Q: The target is CbiX from Planktothrix.

Target sequence: MAKHLGELPGCSLVGTATLELAPLPLHQQIQNFAKLSQYWGYSQVQILPLFLSSGVHVNTDLPEEISIAQAQIGSEIKLNLLPYFGSKVNRLAPLISTKMATVEIDNWILIAHGSRHLEGNQPIEQLAAQIGAIPAYWSVTPNLETQIQVLIASGVNRIGIIPYFMFSGGISDAIAQSIKQFSEQFPTVKFDLISPLEIDENLVNLIRDLLL

Starting minibinder: MSESEKEIFKLKKVLKKALESDDEELRGAAAAFLLIGEAIENGDFDIVFYTKSKNPKKVLEKLEEIAKEV

In silico complex, binder last:
Amino acid sequence: MAKHLGELPGCSLVGTATLELAPLPLHQQIQNFAKLSQYWGYSQVQILPLFLSSGVHVNTDLPEEISIAQAQIGSEIKLNLLPYFGSKVNRLAPLISTKMATVEIDNWILIAHGSRHLEGNQPIEQLAAQIGAIPAYWSVTPNLETQIQVLIASGVNRIGIIPYFMFSGGISDAIAQSIKQFSEQFPTVKFDLISPLEIDENLVNLIRDLLL
Amino acid sequence: MSESEKEIFKLKKVLKKALESDDEELRGAAAAFLLIGEAIENGDFDIVFYTKSKNPKKVLEKLEEIAKEV
Repeated sequence: MAKHLGELPGCSLVGTATLELAPLPLHQQIQNFAKLSQYWGYSQVQILPLFLSSGVHVNTDLPEEISIAQAQIGSEIKLNLLPYFGSKVNRLAPLISTKMATVEIDNWILIAHGSRHLEGNQPIEQLAAQIGAIPAYWSVTPNLETQIQVLIASGVNRIGIIPYFMFSGGISDAIAQSIKQFSEQFPTVKFDLISPLEIDENLVNLIRDLLL
Repeated sequence: MSESEKEIFKLKKVLKKALESDDEELRGAAAAFLLIGEAIENGDFDIVFYTKSKNPKKVLEKLEEIAKEV
């Protein structure tokens, strides 16, 4: 319930949704917002998926739900699916690099969910290269343990880890727990876990350019 | 507080005040800004829907005027 921007006073031009177990199917949530926007005299709705990586939700589920919604509301208001948030690697890399520069660590691992489809990992590989990190994946090889052991074997004694996930909980907690266990197993190695995204001037400018 | 933190705190204050405006486009822009920031920080939802401002330069001017008051 606190997930809906429409609960803020006087906010009729912005809404939110989740893909999971909402009271209504996603296409109905989209239709409701589109009809409200049309009532206020708008002819287009922008739909921004807040994901850091692509997958079935971005590539299949969301386009299908939008297609259903568009067919039911007609052509007088256009539903525009925007590229998912993480697709902006050239805008995200400077944000992450600025955060990395606040600490003196030379060896970095960027850990993401990973995909069995190689094209799904290409943006992660590009981002890792741009920020000077090596990639690791939760669901495919190479995993976090493998990349940590490679660095330790090369004589590294301090490792920065960047969990590339939009949401806390679940996998993010498992990663933090794994790092705690590695710290106990390798007490001469220091591990630093940093959040890749936080509100700063660069992120504010990215949000402004998306909305205005 | 660092200078960067002071600027972010002021921005949030400006956007929250803009939510009280009788200008629907200003309210919508401010709400979308805060919502995307909240999603990035806390991850409470997967999708943002919005309508673009018909006059974004005017929205920015009004936000700057509010910033002078806060």

A: All structures here, and all verdicts on whether binding rises, falls or holds, are computed rather than measured.

Q: Round 1 is I47L. Binder Ile47, on the strand, pairs its backbone with target Ala17 and packs against target Leu19, Leu26 and Leu62. What happens?

A: Predicted binding is about the same, so the starting design remains the incumbent, the best so far. Leucine keeps those contacts and adds packing on target Ala17 and Pro49, suggesting that this hydrophobic patch accepts either shape.

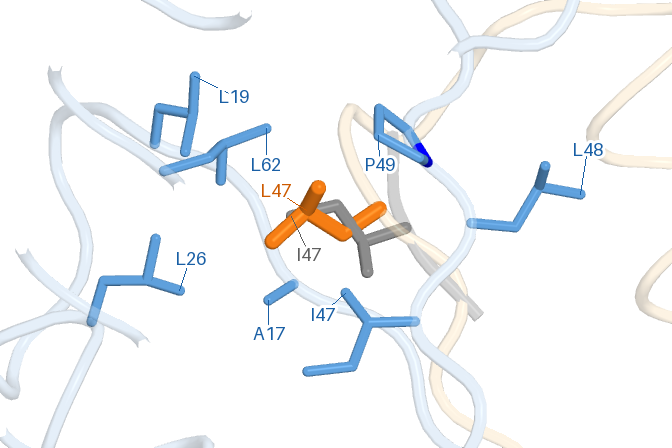
I47L near target Ala17, Leu19, Leu26 and Leu62, with the old side chain gray, the new one orange and target residues blue. The close-ups each come from a single predicted structure, whose polar contacts are dashed; the text counts only contacts that most of the models share.

Q: Round 2 is F49L. Binder Phe49 pairs with target Gly15 and lies against target Gly15, Thr16, Ala17, Ile30, Phe33 and Ile47. How does leucine fare?

A: Expected affinity hardly moves, and the incumbent stays. Leucine retains the backbone pairing and the packing on target Ile30, Phe33 and Ile47, which may be the contacts that matter most.

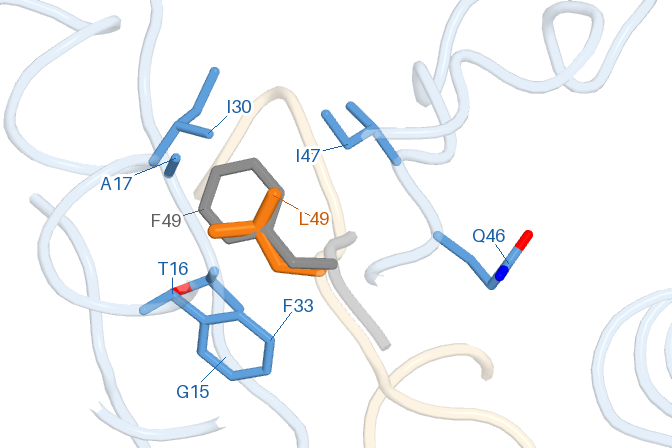
F49L beside target Gly15, Ile30, Phe33 and Ile47.

Q: What about A39P in round 3? Binder Ala39, in helix 2, only grazes target Leu50 and Met166.

A: It is predicted to diminish binding sharply and is dropped. The variant cannot be placed reliably on the target. Proline lacks the amide hydrogen a helix needs, so it probably distorts helix 2.

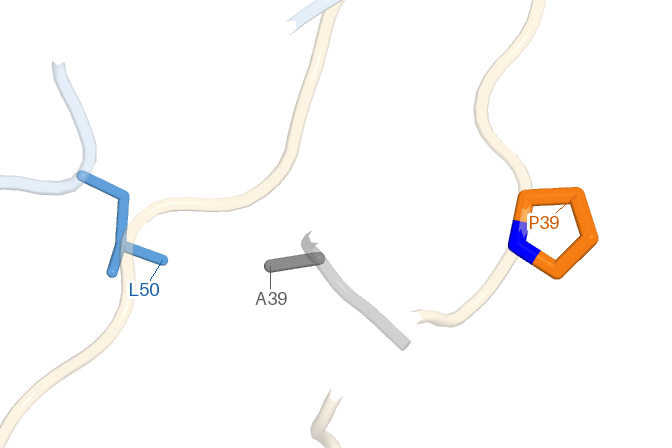
A39P overlaid on the incumbent's pose, beside target Leu50.

Q: Round 4 combines E24Y/A31I/P56Q. Binder Glu24 brushes target Ser12 and Trp40, while binder Ala31 and Pro56 rest on target Leu5 and Leu212, respectively. The result?

A: Together they leave predicted binding level, and none is kept. Binder Tyr24 meets target Gly10, Ile31 stays on target Leu5, and Gln56 hydrogen-bonds to the backbone of target Leu211. Their separate effects could be small or could cancel.

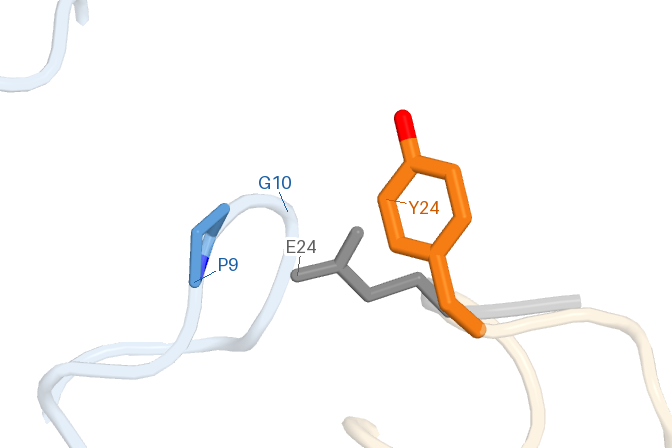
E24Y near target Pro9 and Gly10, with the old binder overlaid on the new pose.

Q: Round 5 is E7K. Binder Glu7, in helix 1, has no consistent target contact. What does reversing its charge do?

A: The mutation is expected to enhance affinity, and this variant becomes the incumbent. Binder Lys7 forms a salt bridge with target Glu201, so the gain likely comes from placing an opposite charge where there was a like one.

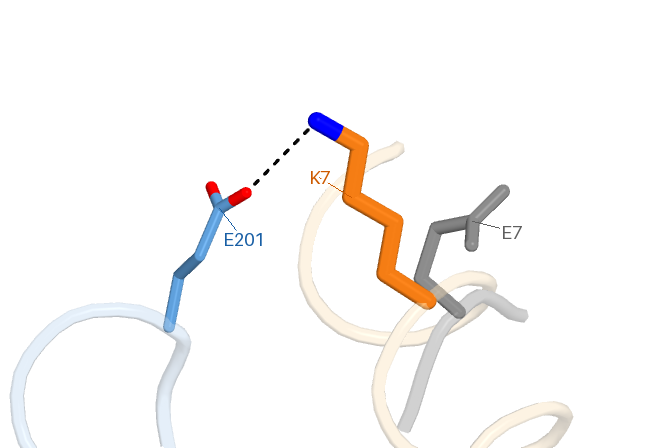
E7K beside target Glu201.

Q: In round 6, D44L changes binder Asp44, a loop residue in faint contact with target Thr18. Does it matter?

A: Modelled binding is essentially unchanged, so aspartate stays. Leucine also just skims target Thr18, and presumably buries too little surface to help.

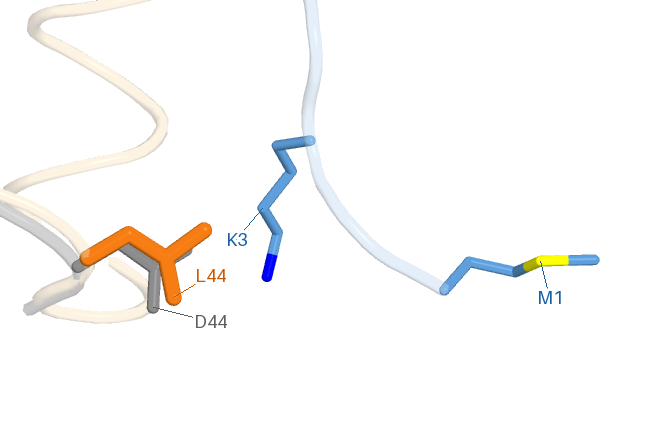
D44L with target Met1 and Lys3.

Q: Round 7 is P56T, where binder Pro56 in helix 3 sits against target Leu212. What follows?

A: Threonine is predicted to diminish binding and is set aside. It still touches target Leu212. Elsewhere some packing appears, but binder Glu24, Glu25 and Lys52 lose contacts with target Trp40, Tyr42 and Gln46, respectively. The binder may settle differently, though the cause is unclear, since glutamine here is tolerated within round 4's combination.

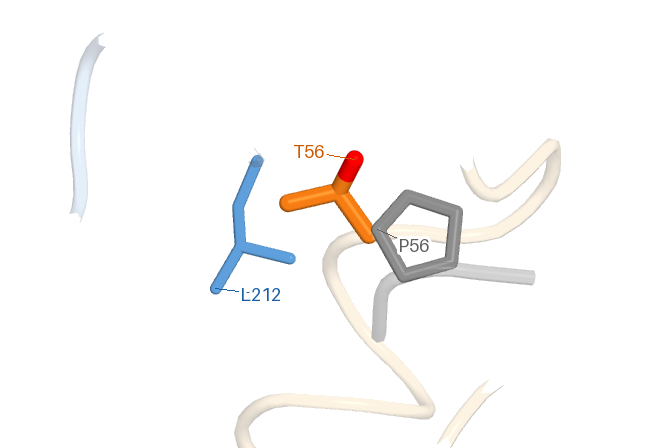
P56T next to target Leu212.

Q: Round 8 is A31K. In the incumbent, binder Ala31 of helix 2 lightly touches target Val14. How does lysine do?

A: Expected affinity holds steady, and the incumbent stands. Lysine hydrogen-bonds to the backbones of target Leu5, Cys11 and Val14 and adds packing nearby. The cost of desolvating and ordering a long, charged side chain may offset these contacts.

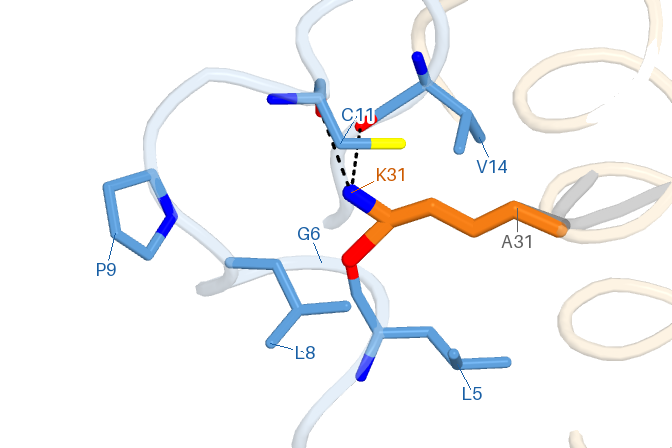
A31K among target Leu5, Gly6, Cys11 and Val14.

Q: Round 9 brings G28N. Binder Gly28, also in helix 2, scarcely reaches target Leu13 and Val14. What is the verdict?

A: Asparagine is predicted to boost binding and joins E7K in the incumbent. It packs against target Leu13 and hydrogen-bonds to that residue's backbone and to target Tyr42. It plausibly fills a gap left by glycine while satisfying polar groups there.

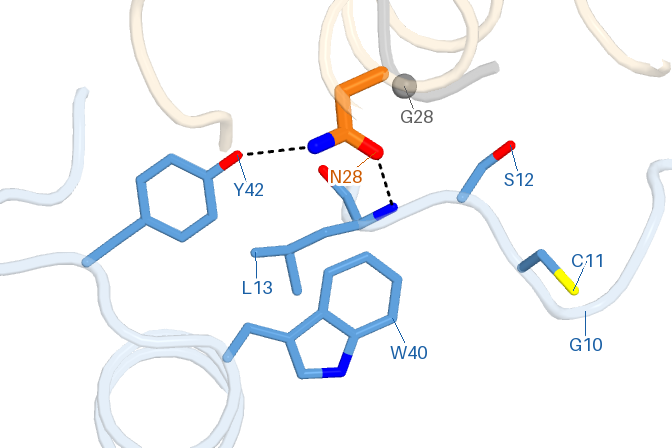
G28N near target Ser12, Leu13 and Tyr42.

Q: Round 10 is V48I. Binder Val48, on the strand, pairs with the backbone of target Leu48 and leans on target Leu50. What does an extra carbon do?

A: It is expected to enhance affinity and is carried forward. Isoleucine preserves the pairing and packs against target Val14 and Leu48. Both residues are beta-branched and suit a strand, but the longer one probably fills this hydrophobic space better.

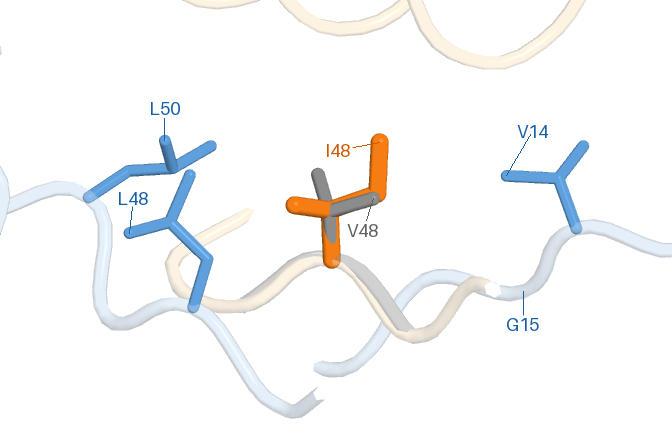
V48I with target Val14, Leu48 and Leu50.

Q: Round 11 is A39S. Binder Ala39 now has glancing contact with target Leu50 and Phe167. How does serine compare?

A: This mutation is expected to reduce affinity greatly, so alanine remains. Serine makes similarly faint contacts, now including target Met166, which do not explain so large a loss. Perhaps a hydroxyl is costly among hydrophobic neighbors, and serine, like proline, suits a helix less well than alanine.

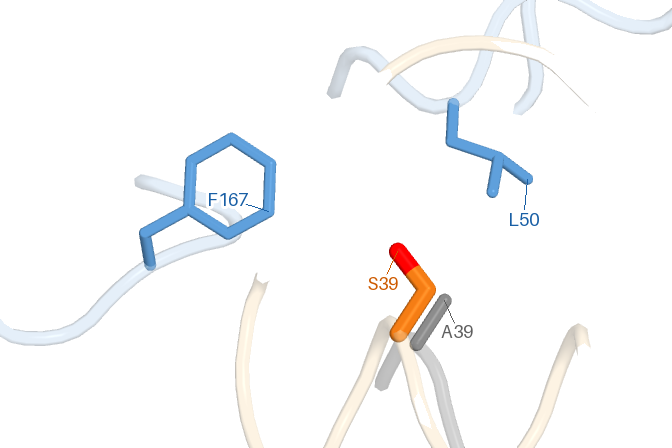
A39S beside target Leu50 and Phe167.

Q: Round 12 puts D46N/F49L/Y50N on the strand. Binder Asp46 hydrogen-bonds to the backbones of target Ala17, Leu19 and Leu50 and touches target Thr18, Leu19 and Phe51. Binder Phe49 still sits by target Ile30, Phe33 and Ile47. Binder Tyr50 bonds to the backbones of target Gln46 and Leu210 and packs against target Gln46, Leu82 and Leu211. What happens?

A: The combination is predicted to diminish binding severely and is discarded. No dependable bound structure emerges. F49L alone is tolerated in round 2, so suspicion falls on D46N, Y50N or their combined effect with it.

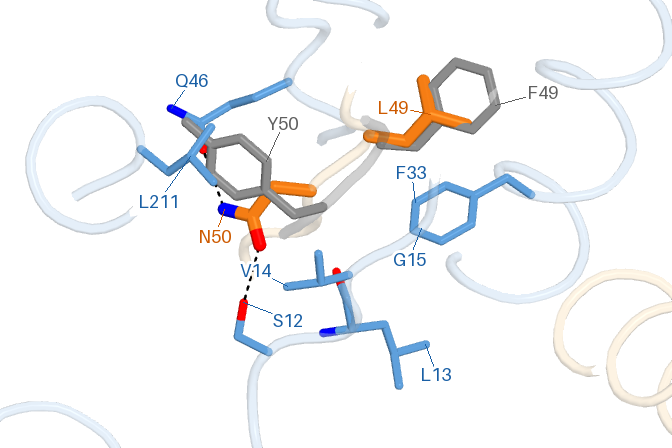
F49L and Y50N near target Gly15, Phe33, Gln46 and Leu211.

Q: Round 13 is G37I/I40F/N42L, all in helix 2. Binder Gly37 grazes target Ile199, binder Ile40 packs against target Ile199 and Leu203, and binder Asn42 has no lasting target contact. The outcome?

A: The set is predicted to boost binding and enters the incumbent. Binder Phe40 keeps isoleucine's partners and adds target Phe85, Met166 and Ile207, while binder Ile37 and Leu42 make only marginal contact. Binder Lys7, Glu41 and Ile48 lose some packing. A ring filling a hydrophobic pocket is a plausible explanation, but no variant isolates it.

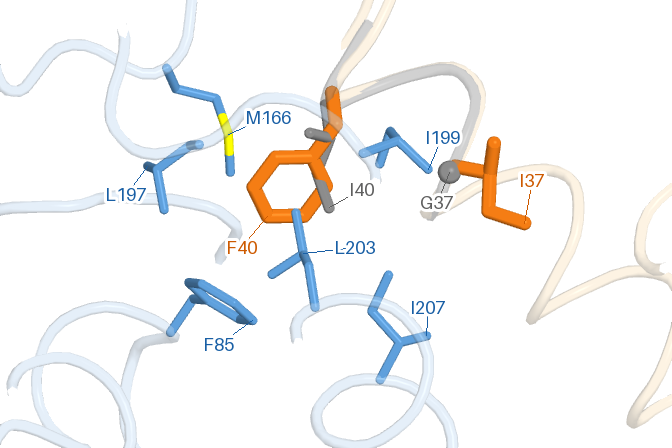
I40F and G37I among target Phe85, Met166, Ile199, Leu203 and Ile207.

Q: Round 14 is I37F. Binder Ile37 just brushes target Ile199 and Ile207. What does a ring do here?

A: Predicted affinity is much the same, and isoleucine stays. Phenylalanine packs against target Ile199, Val204 and Ile207, but binder Phe40 loses its contact with that last residue, among other shifts. The rings may compete for the same surface.

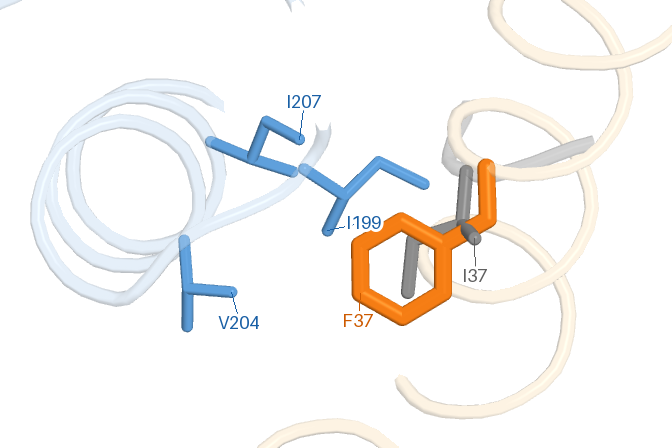
I37F beside target Ile199, Val204 and Ile207.

Q: Round 15 is I37V/D46F/Y50S. Binder Ile37 skims target Ile199 and Ile207, binder Asp46 bonds to the backbones of target Ala17, Leu19 and Leu50, and binder Tyr50 lies against target Gln46, Leu82 and Leu211. How does this fare?

A: These mutations are expected to reduce affinity steeply, and the incumbent is retained. The modelled placement is too uncertain to give contacts. As in round 12, binder Asp46 and Tyr50 are both replaced, which suggests that at least one matters without showing which.

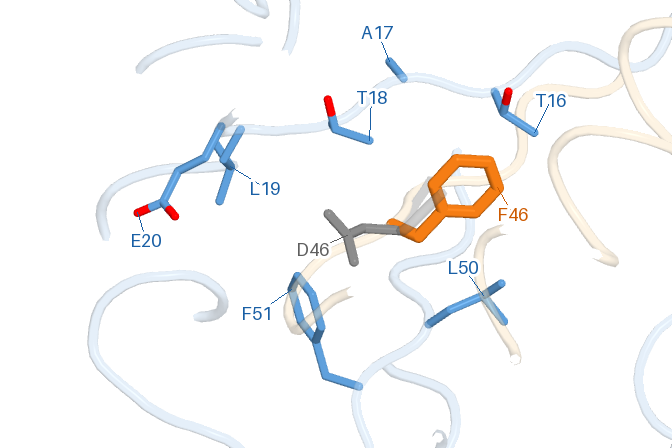
D46F near target Ala17, Thr18, Leu19, Leu50 and Phe51.

Q: Which design ranks best overall?

A: The incumbent from round 13, carrying E7K/G28N/G37I/I40F/N42L/V48I. It is predicted to bind far better than the start, with a confidently modelled interface.

Its sequence: MSESEKKIFKLKKVLKKALESDDEELRNAAAAFLLIIEAFELGDFDIIFYTKSKNPKKVLEKLEEIAKEV

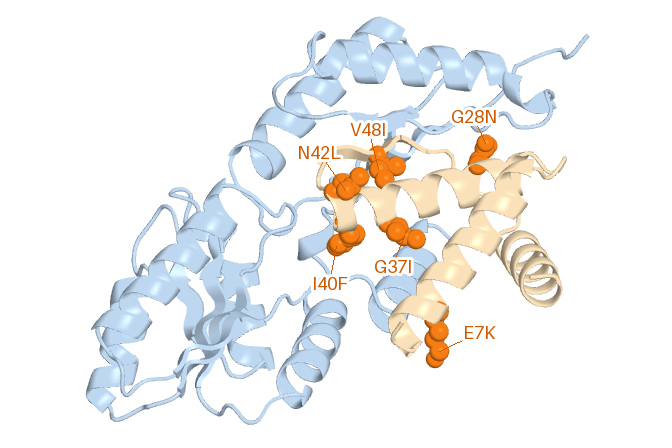
The whole final complex, with the target pale blue, the binder pale orange and side chains that differ from the start as orange spheres.

Q: What does this target want from a binder?

A: The predictions favor a strand at binder positions 46 to 50 that pairs with target strands on both sides. Its middle should be hydrophobic: isoleucine or leucine at 47, isoleucine over valine at 48, and phenylalanine or leucine at 49, flanked by Asp46 and Tyr50.

They also favor hydrophobic side chains on binder helix 2, where Phe33, Ile36 and Phe40 cover the target helix around Ile207. Polar residues can help where partners await, as with binder Asn28 at target Leu13 and Tyr42, and binder Lys7 opposite target Glu201.

On the binder, they argue against proline or serine at 39, threonine at 56, and replacing Asp46 and Tyr50 together. Extra contacts alone, as at binder positions 31 and 37, do not guarantee better predicted binding.